# Shaping an antibody against an Lrp/AsnC ligand-binding domain

The starting design is an antibody Fv set against an Lrp/AsnC ligand binding domain-containing protein from Dactylosporangium darangshiense.

Target: MTSSPATWAGDVQAVVLVRTVDPGAARLQRLLRRVPGVSAAWYLAGDADLLLLVSCQGLPELRRLITRLRIEGGATATTTHLVLRRLDAGADQAS

Starting design: VH: EVQLVESGGGLVQPGGSLRLSCAASGFTFSSYRMTWVRQAPGKGLEWVSYISSSGRFIYYADSVKGRFTISRDNSKNTLYLQMNSLRAEDTAVYYCARVIVTDTTTYFDVWGQGTLVTVSS VL: DIQMTQSPSSLSASVGDRVTITCQASQDINNYLNWYQQKPGKAPKLLIYDSSSLYTGVPSRFSGSGSGTDFTFTISSLQPEDIATYYCQQIDFYVFTFGQGTKVEIK

Binder residues carry a VH or VL label and are numbered sequentially along each chain; unlabelled residues belong to the target. CDR-H2 lies against Asp11 and the stretch from Ser55 to Gln57. CDR-H3 meets the helix bearing Glu61 and Arg64, while VL reaches Arg34, Pro36, Arg68 and Glu72.

All structures and binding effects here are computed, and none is measured. Each variant is compared with the parent, the best design so far.

## The helical face and its surroundings

Do VH T105I and T106D, with VL Y32R and F96Y, bring a gain in predicted affinity? Yes, it improves, and this variant becomes the parent. In CDR-H3, VH Asp106 turns a hydrogen bond with Arg64 into a salt bridge, while VH Ile105 keeps the backbone hydrogen bond to that arginine. In CDR-L1, VL Arg32 trades packing on Arg68 for a salt bridge with Glu72, despite the like charge of Arg68 nearby. VL Asn30 loses its bond to Glu72, and VL position 96 has no lasting contact either way. The new charge pairs plausibly help, but no mutation is tested alone.

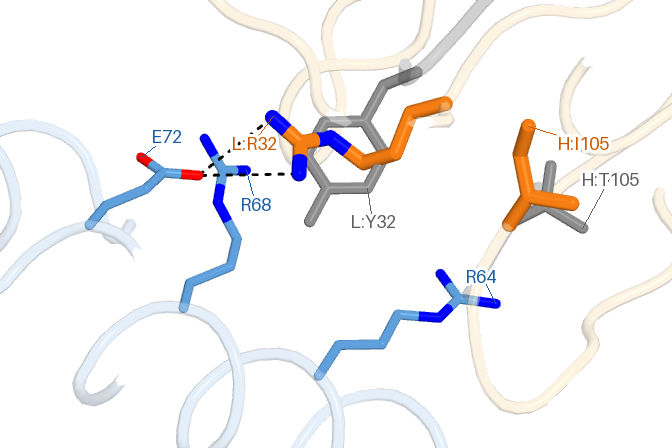
VL Y32R and VH T105I beside Arg64, Arg68 and Glu72, with old side chains gray, new ones orange and target residues blue. Throughout, dashed lines are the polar contacts of just the one model drawn; the text goes by what most predictions agree on, which may be fewer bonds.

Does the variant with VH Y59L, T102Y and T104Q and VL F93I represent an improvement in modelled binding? No, it is a large regression, with no reliable placement on the target. In the parent, VL Phe93 of CDR-L3 nestles among Leu31, Arg34, Val35, Pro36 and Arg68, and VH Tyr59 rests on Pro36. VH Thr102 bonds to Arg64 through its backbone, and VH Thr104 only grazes it. Losing both aromatic rings around Pro36 may be the cost.

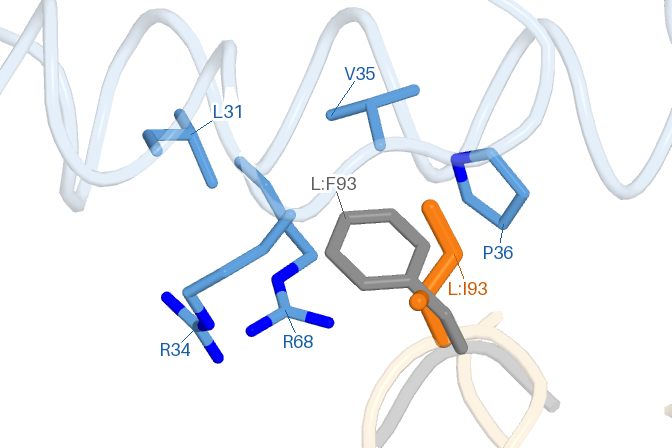
VL F93I, overlaid on the parent's pose, with Leu31, Arg34, Val35, Pro36 and Arg68.

Is predicted complex formation favoured or disfavoured by VH R33K, Y50N and T104S with VL F93I? It is strongly disfavoured, and the binding pose is uncertain. Besides replacing VL Phe93, this variant alters VH Arg33 in CDR-H1, which pairs with Glu61, and VH Tyr50 in CDR-H2. Both hydrogen-bond to Gln57 in the parent, and shorter side chains may fall short of it.

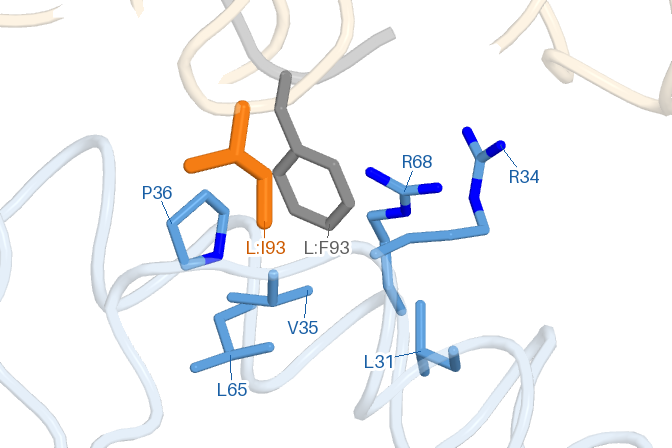
VL F93I among Leu31, Arg34, Val35, Pro36, Leu65 and Arg68.

Will VL I91D let the modelled binder engage the target more strongly? Yes, and it is carried forward. The isoleucine in CDR-L3 has no persistent contact, whereas aspartate forms a salt bridge with Arg64. This lone mutation suggests that Arg64, already paired with VH Asp106, welcomes another carboxylate.

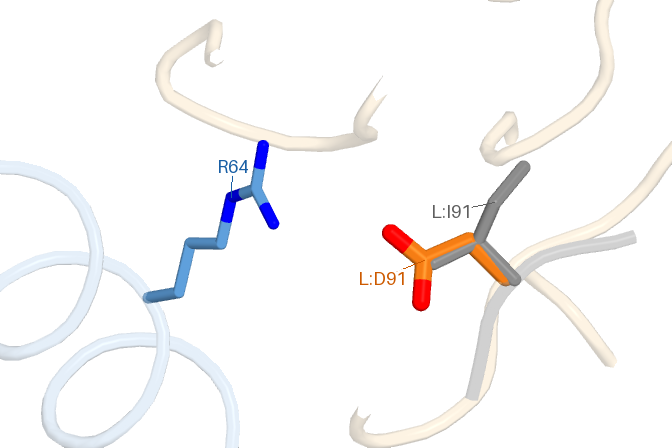
VL I91D beside Arg64.

Does combining VL N30G, F93R and Y94F improve predicted binding, or is it a liability? It is a serious liability, leaving no trustworthy pose. VL Asn30 merely brushes Ile71 in the parent, but VL Tyr94 lies against Pro36 and hydrogen-bonds to Gln57, which phenylalanine's ring cannot do. Arginine at VL 93 would also bring positive charge to a partly greasy patch flanked by Arg34 and Arg68. Either could contribute.

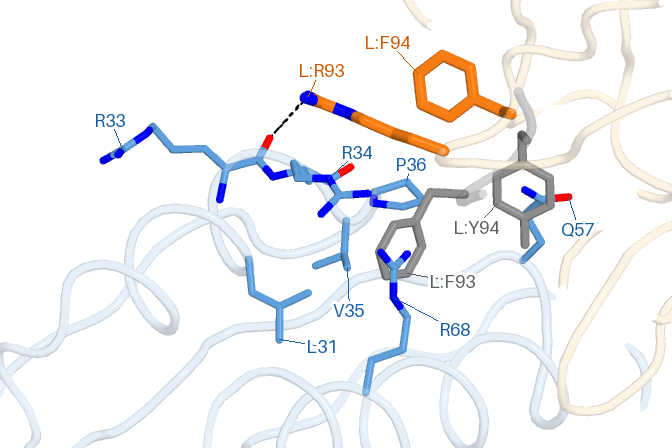
VL F93R and Y94F near Leu31, Arg34, Pro36, Gln57 and Arg68.

What does VH D103Q do to computed affinity? It has no discernible effect, so the parent stays. The CDR-H3 salt bridge with Arg63 gives way to a glancing contact, and VH Arg33 loses its bond to Gln57 while VH Phe57 gains packing on Asp11. The Arg63 pairing appears dispensable.

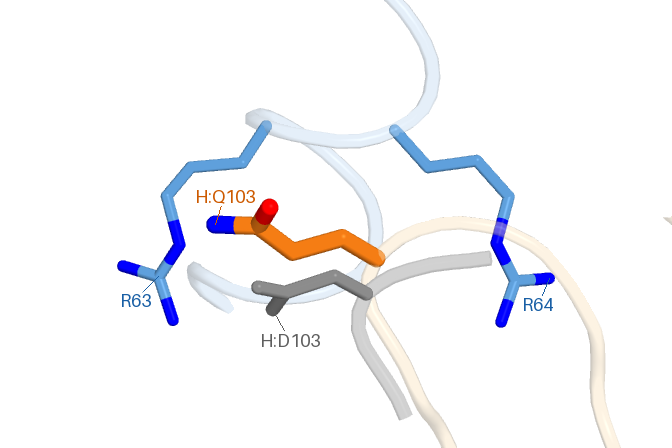
VH D103Q near Arg63 and Arg64.

## Around Gln57 and the interface rim

Do VH Y50K and S52N with VL F93K yield a gain in predicted affinity? No, it drops sharply, and the model finds no dependable pose. VH Tyr50 and VH Ser52 both sit against Gln57 in the parent. Flexible, charged lysines probably substitute poorly for the rings at VH 50 and VL 93, though their effects cannot be separated.

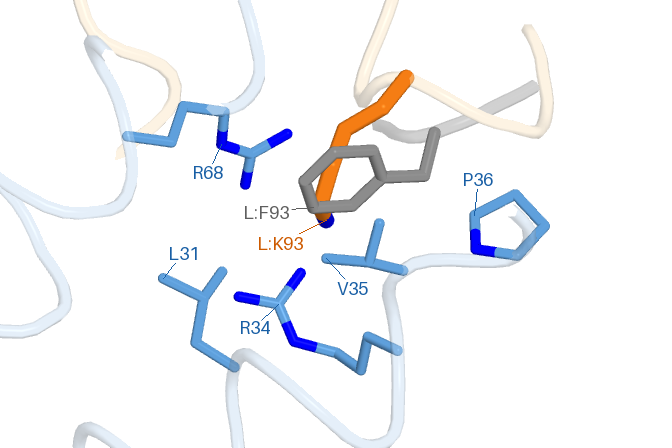
VL F93K, superimposed on the parent's pose, with Leu31, Arg34, Val35, Pro36 and Arg68.

Does the VH Y50T variant represent an improvement in predicted binding? No, it is a major regression. Tyrosine packs against Gln57 and hydrogen-bonds to it, while threonine makes no sustained contact. VH Phe57 also slips off Gln57. This mutation stands alone, and it suggests that a hydroxyl needs the ring's reach to be useful here.

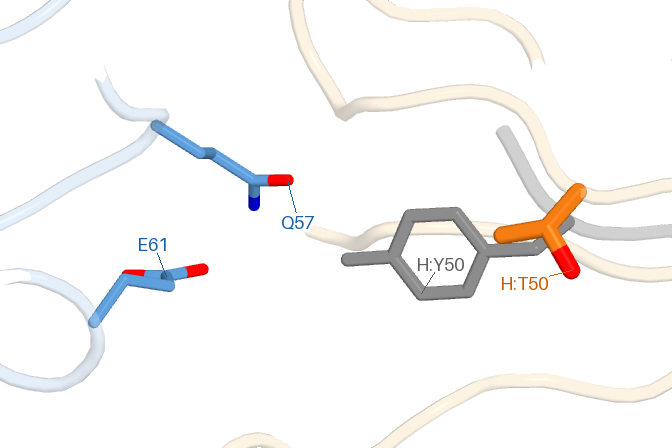
VH Y50T with Gln57 and Glu61.

Is modelled complex formation favoured or disfavoured by VL Y55Q? Neither, and the parent is kept. This CDR-L2 position has no stable contact with the target as either residue, which probably explains the indifference.

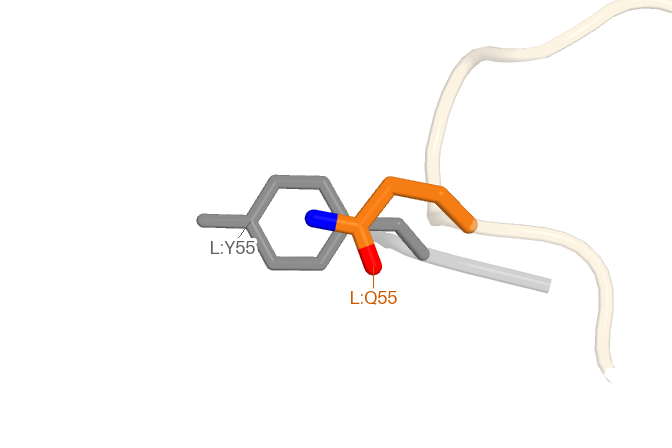
VL Y55Q, with no target residue near enough to draw.

Will VH S54K, R56T and F57S with VL F93E let the modelled binder engage more strongly? No, far less strongly, and its position is unresolved. In the parent, VH Ser54 hydrogen-bonds to Asp11, VH Arg56 skims it, and VH Phe57 covers Gly10, Ser55, Cys56 and Gln57. Although the new charges might seem to complement Asp11 and the target's arginines, they probably cannot make up for losing both phenylalanines.

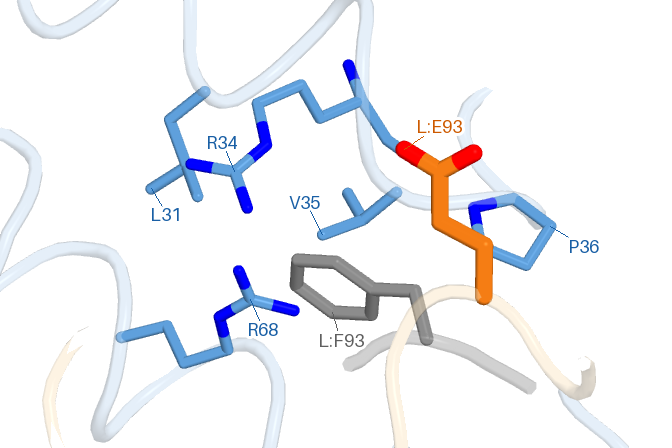
VL F93E with Leu31, Arg34, Val35, Pro36 and Arg68.

Does VL N31I improve predicted binding, or is it a liability? It is neutral, and the parent stands. Neither the polar nor the hydrophobic side chain settles against the target at this CDR-L1 position.

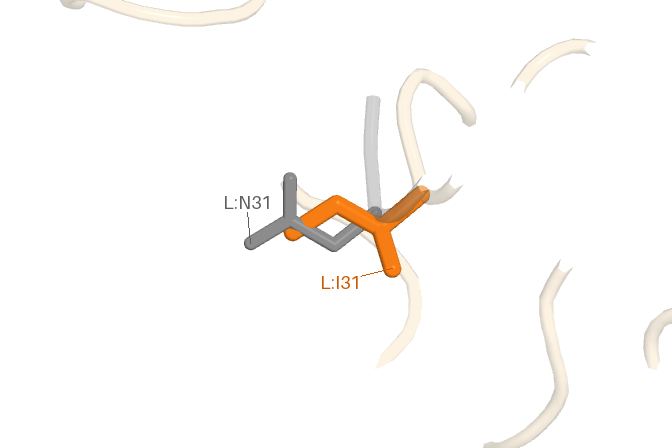
VL N31I, with no target residue within drawing range.

## The CDR-H2 patch and neighbouring loops

How do VH Y50H, F57M, I105Y and D106A affect computed affinity? It decreases greatly, with no convincing docked arrangement. Alanine cannot keep the Arg64 salt bridge, and tyrosine adds bulk where VH Ile105 bonds to Arg64 through its backbone. Both CDR-H2 rings against Gln57 also change, so the damage may come from either loop.

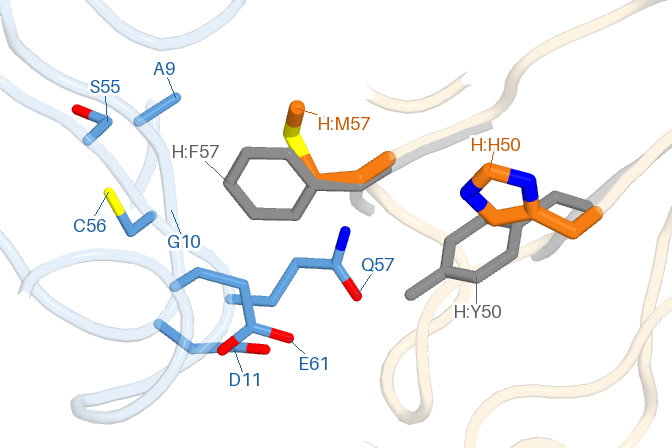
VH F57M and Y50H, placed on the parent's pose, near Asp11, Ser55, Cys56, Gln57 and Glu61.

Do VH R56N and D103Q with VL N31I produce a gain in predicted affinity? Yes, and this becomes the parent. VH Asn56 hydrogen-bonds to Asp11, which the arginine hardly reaches. VH Gln103 again gives up Arg63, and VL Ile31 remains unengaged. Packing is gained on Asp11 and Glu61, while some contacts with Gln57 and the VH Ile105 backbone bond are lost. Since the other two mutations are neutral singly, VH R56N is the likeliest contributor, though it is never tested alone.

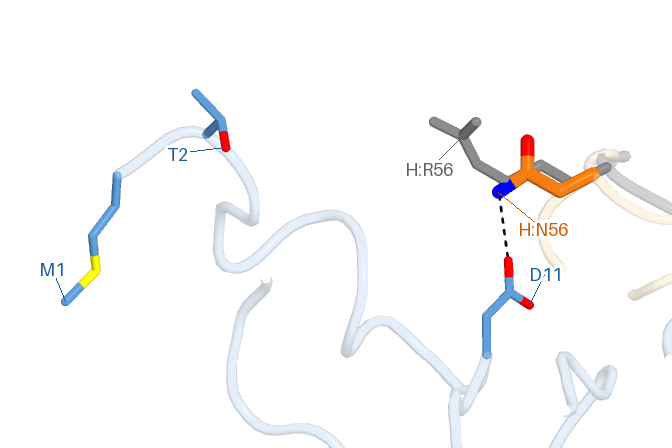
VH R56N with Met1, Thr2 and Asp11.

Does the VL Y94W variant represent an improvement in modelled binding? No, it is neither better nor worse, and tyrosine stays. Tryptophan keeps the packing on Pro36 and Gln57 and extends to Glu61, but loses the Gln57 hydrogen bond. The extra surface may offset that loss.

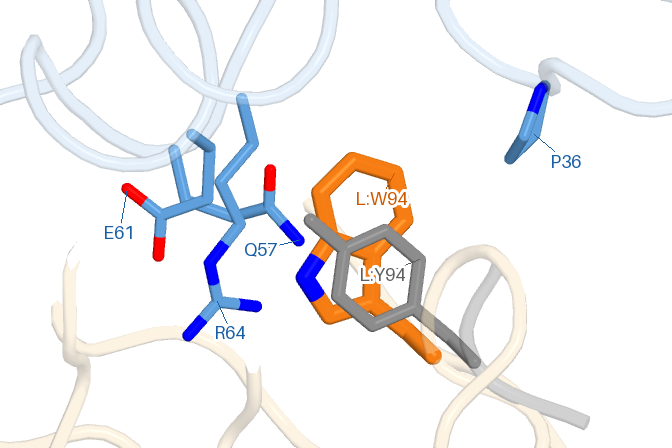
VL Y94W with Pro36, Gln57, Glu61 and Arg64.

Is predicted complex formation favoured or disfavoured by VH F57Y with VL R32E and Y94H? It is heavily disfavoured, and the parent is retained. VH Tyr57 hydrogen-bonds to Asp11 but leaves Ser55 and Cys56, while VH Ser54 and VH Asn56 lose their bonds to Asp11. VL Glu32 pairs with Arg68, replacing the Glu72 bridge and relieving like-charge crowding. VL His94 abandons Pro36 and Gln57 for Glu61. The new polar contacts apparently fail to repay the displaced ones, but no single mutation can be blamed.

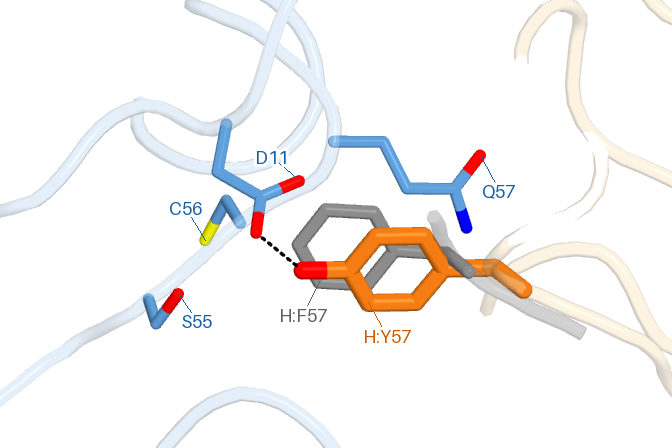
VH F57Y with Asp11, Ser55, Cys56 and Gln57.

## What the target asks of a binder

The best design carries VH R56N, D103Q, T105I and T106D, and VL N31I, Y32R, I91D and F96Y. Its predicted binding is far better than the starting design's, with moderate confidence in the modelled interface.

Final design: VH: EVQLVESGGGLVQPGGSLRLSCAASGFTFSSYRMTWVRQAPGKGLEWVSYISSSGNFIYYADSVKGRFTISRDNSKNTLYLQMNSLRAEDTAVYYCARVIVTQTIDYFDVWGQGTLVTVSS VL: DIQMTQSPSSLSASVGDRVTITCQASQDINIRLNWYQQKPGKAPKLLIYDSSSLYTGVPSRFSGSGSGTDFTFTISSLQPEDIATYYCQQDDFYVYTFGQGTKVEIK

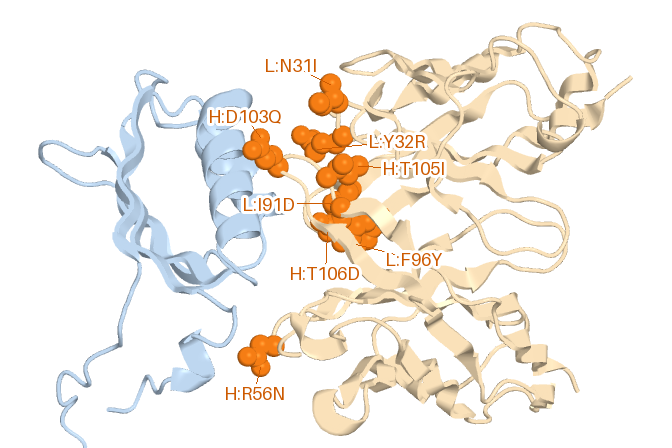
The whole final complex, with the target pale blue, the binder pale orange and side chains that differ from the start as orange spheres.

The predictions favor carboxylates facing Arg64, most clearly at VL 91 and probably at VH 106. The best design also pairs VL Asp92 with Arg34 and Arg68, VH Arg33 with Glu61, and VL Arg32 with Glu72. Small polar side chains at VH 54 and 56 suit Asp11.

They also favor aromatic contacts: VH Tyr50 at Gln57, VH Phe57 across Ser55 and Cys56, and VL Phe93 beside Pro36, with tyrosine or tryptophan at VL 94. Every variant replacing VL Phe93 or VH Phe57 fares far worse, although always alongside other mutations. VH 103, VL 31 and VL 55 tolerate the changes tried. The predictions argue against shortening VH Tyr50 and against trading established ring packing for new charges.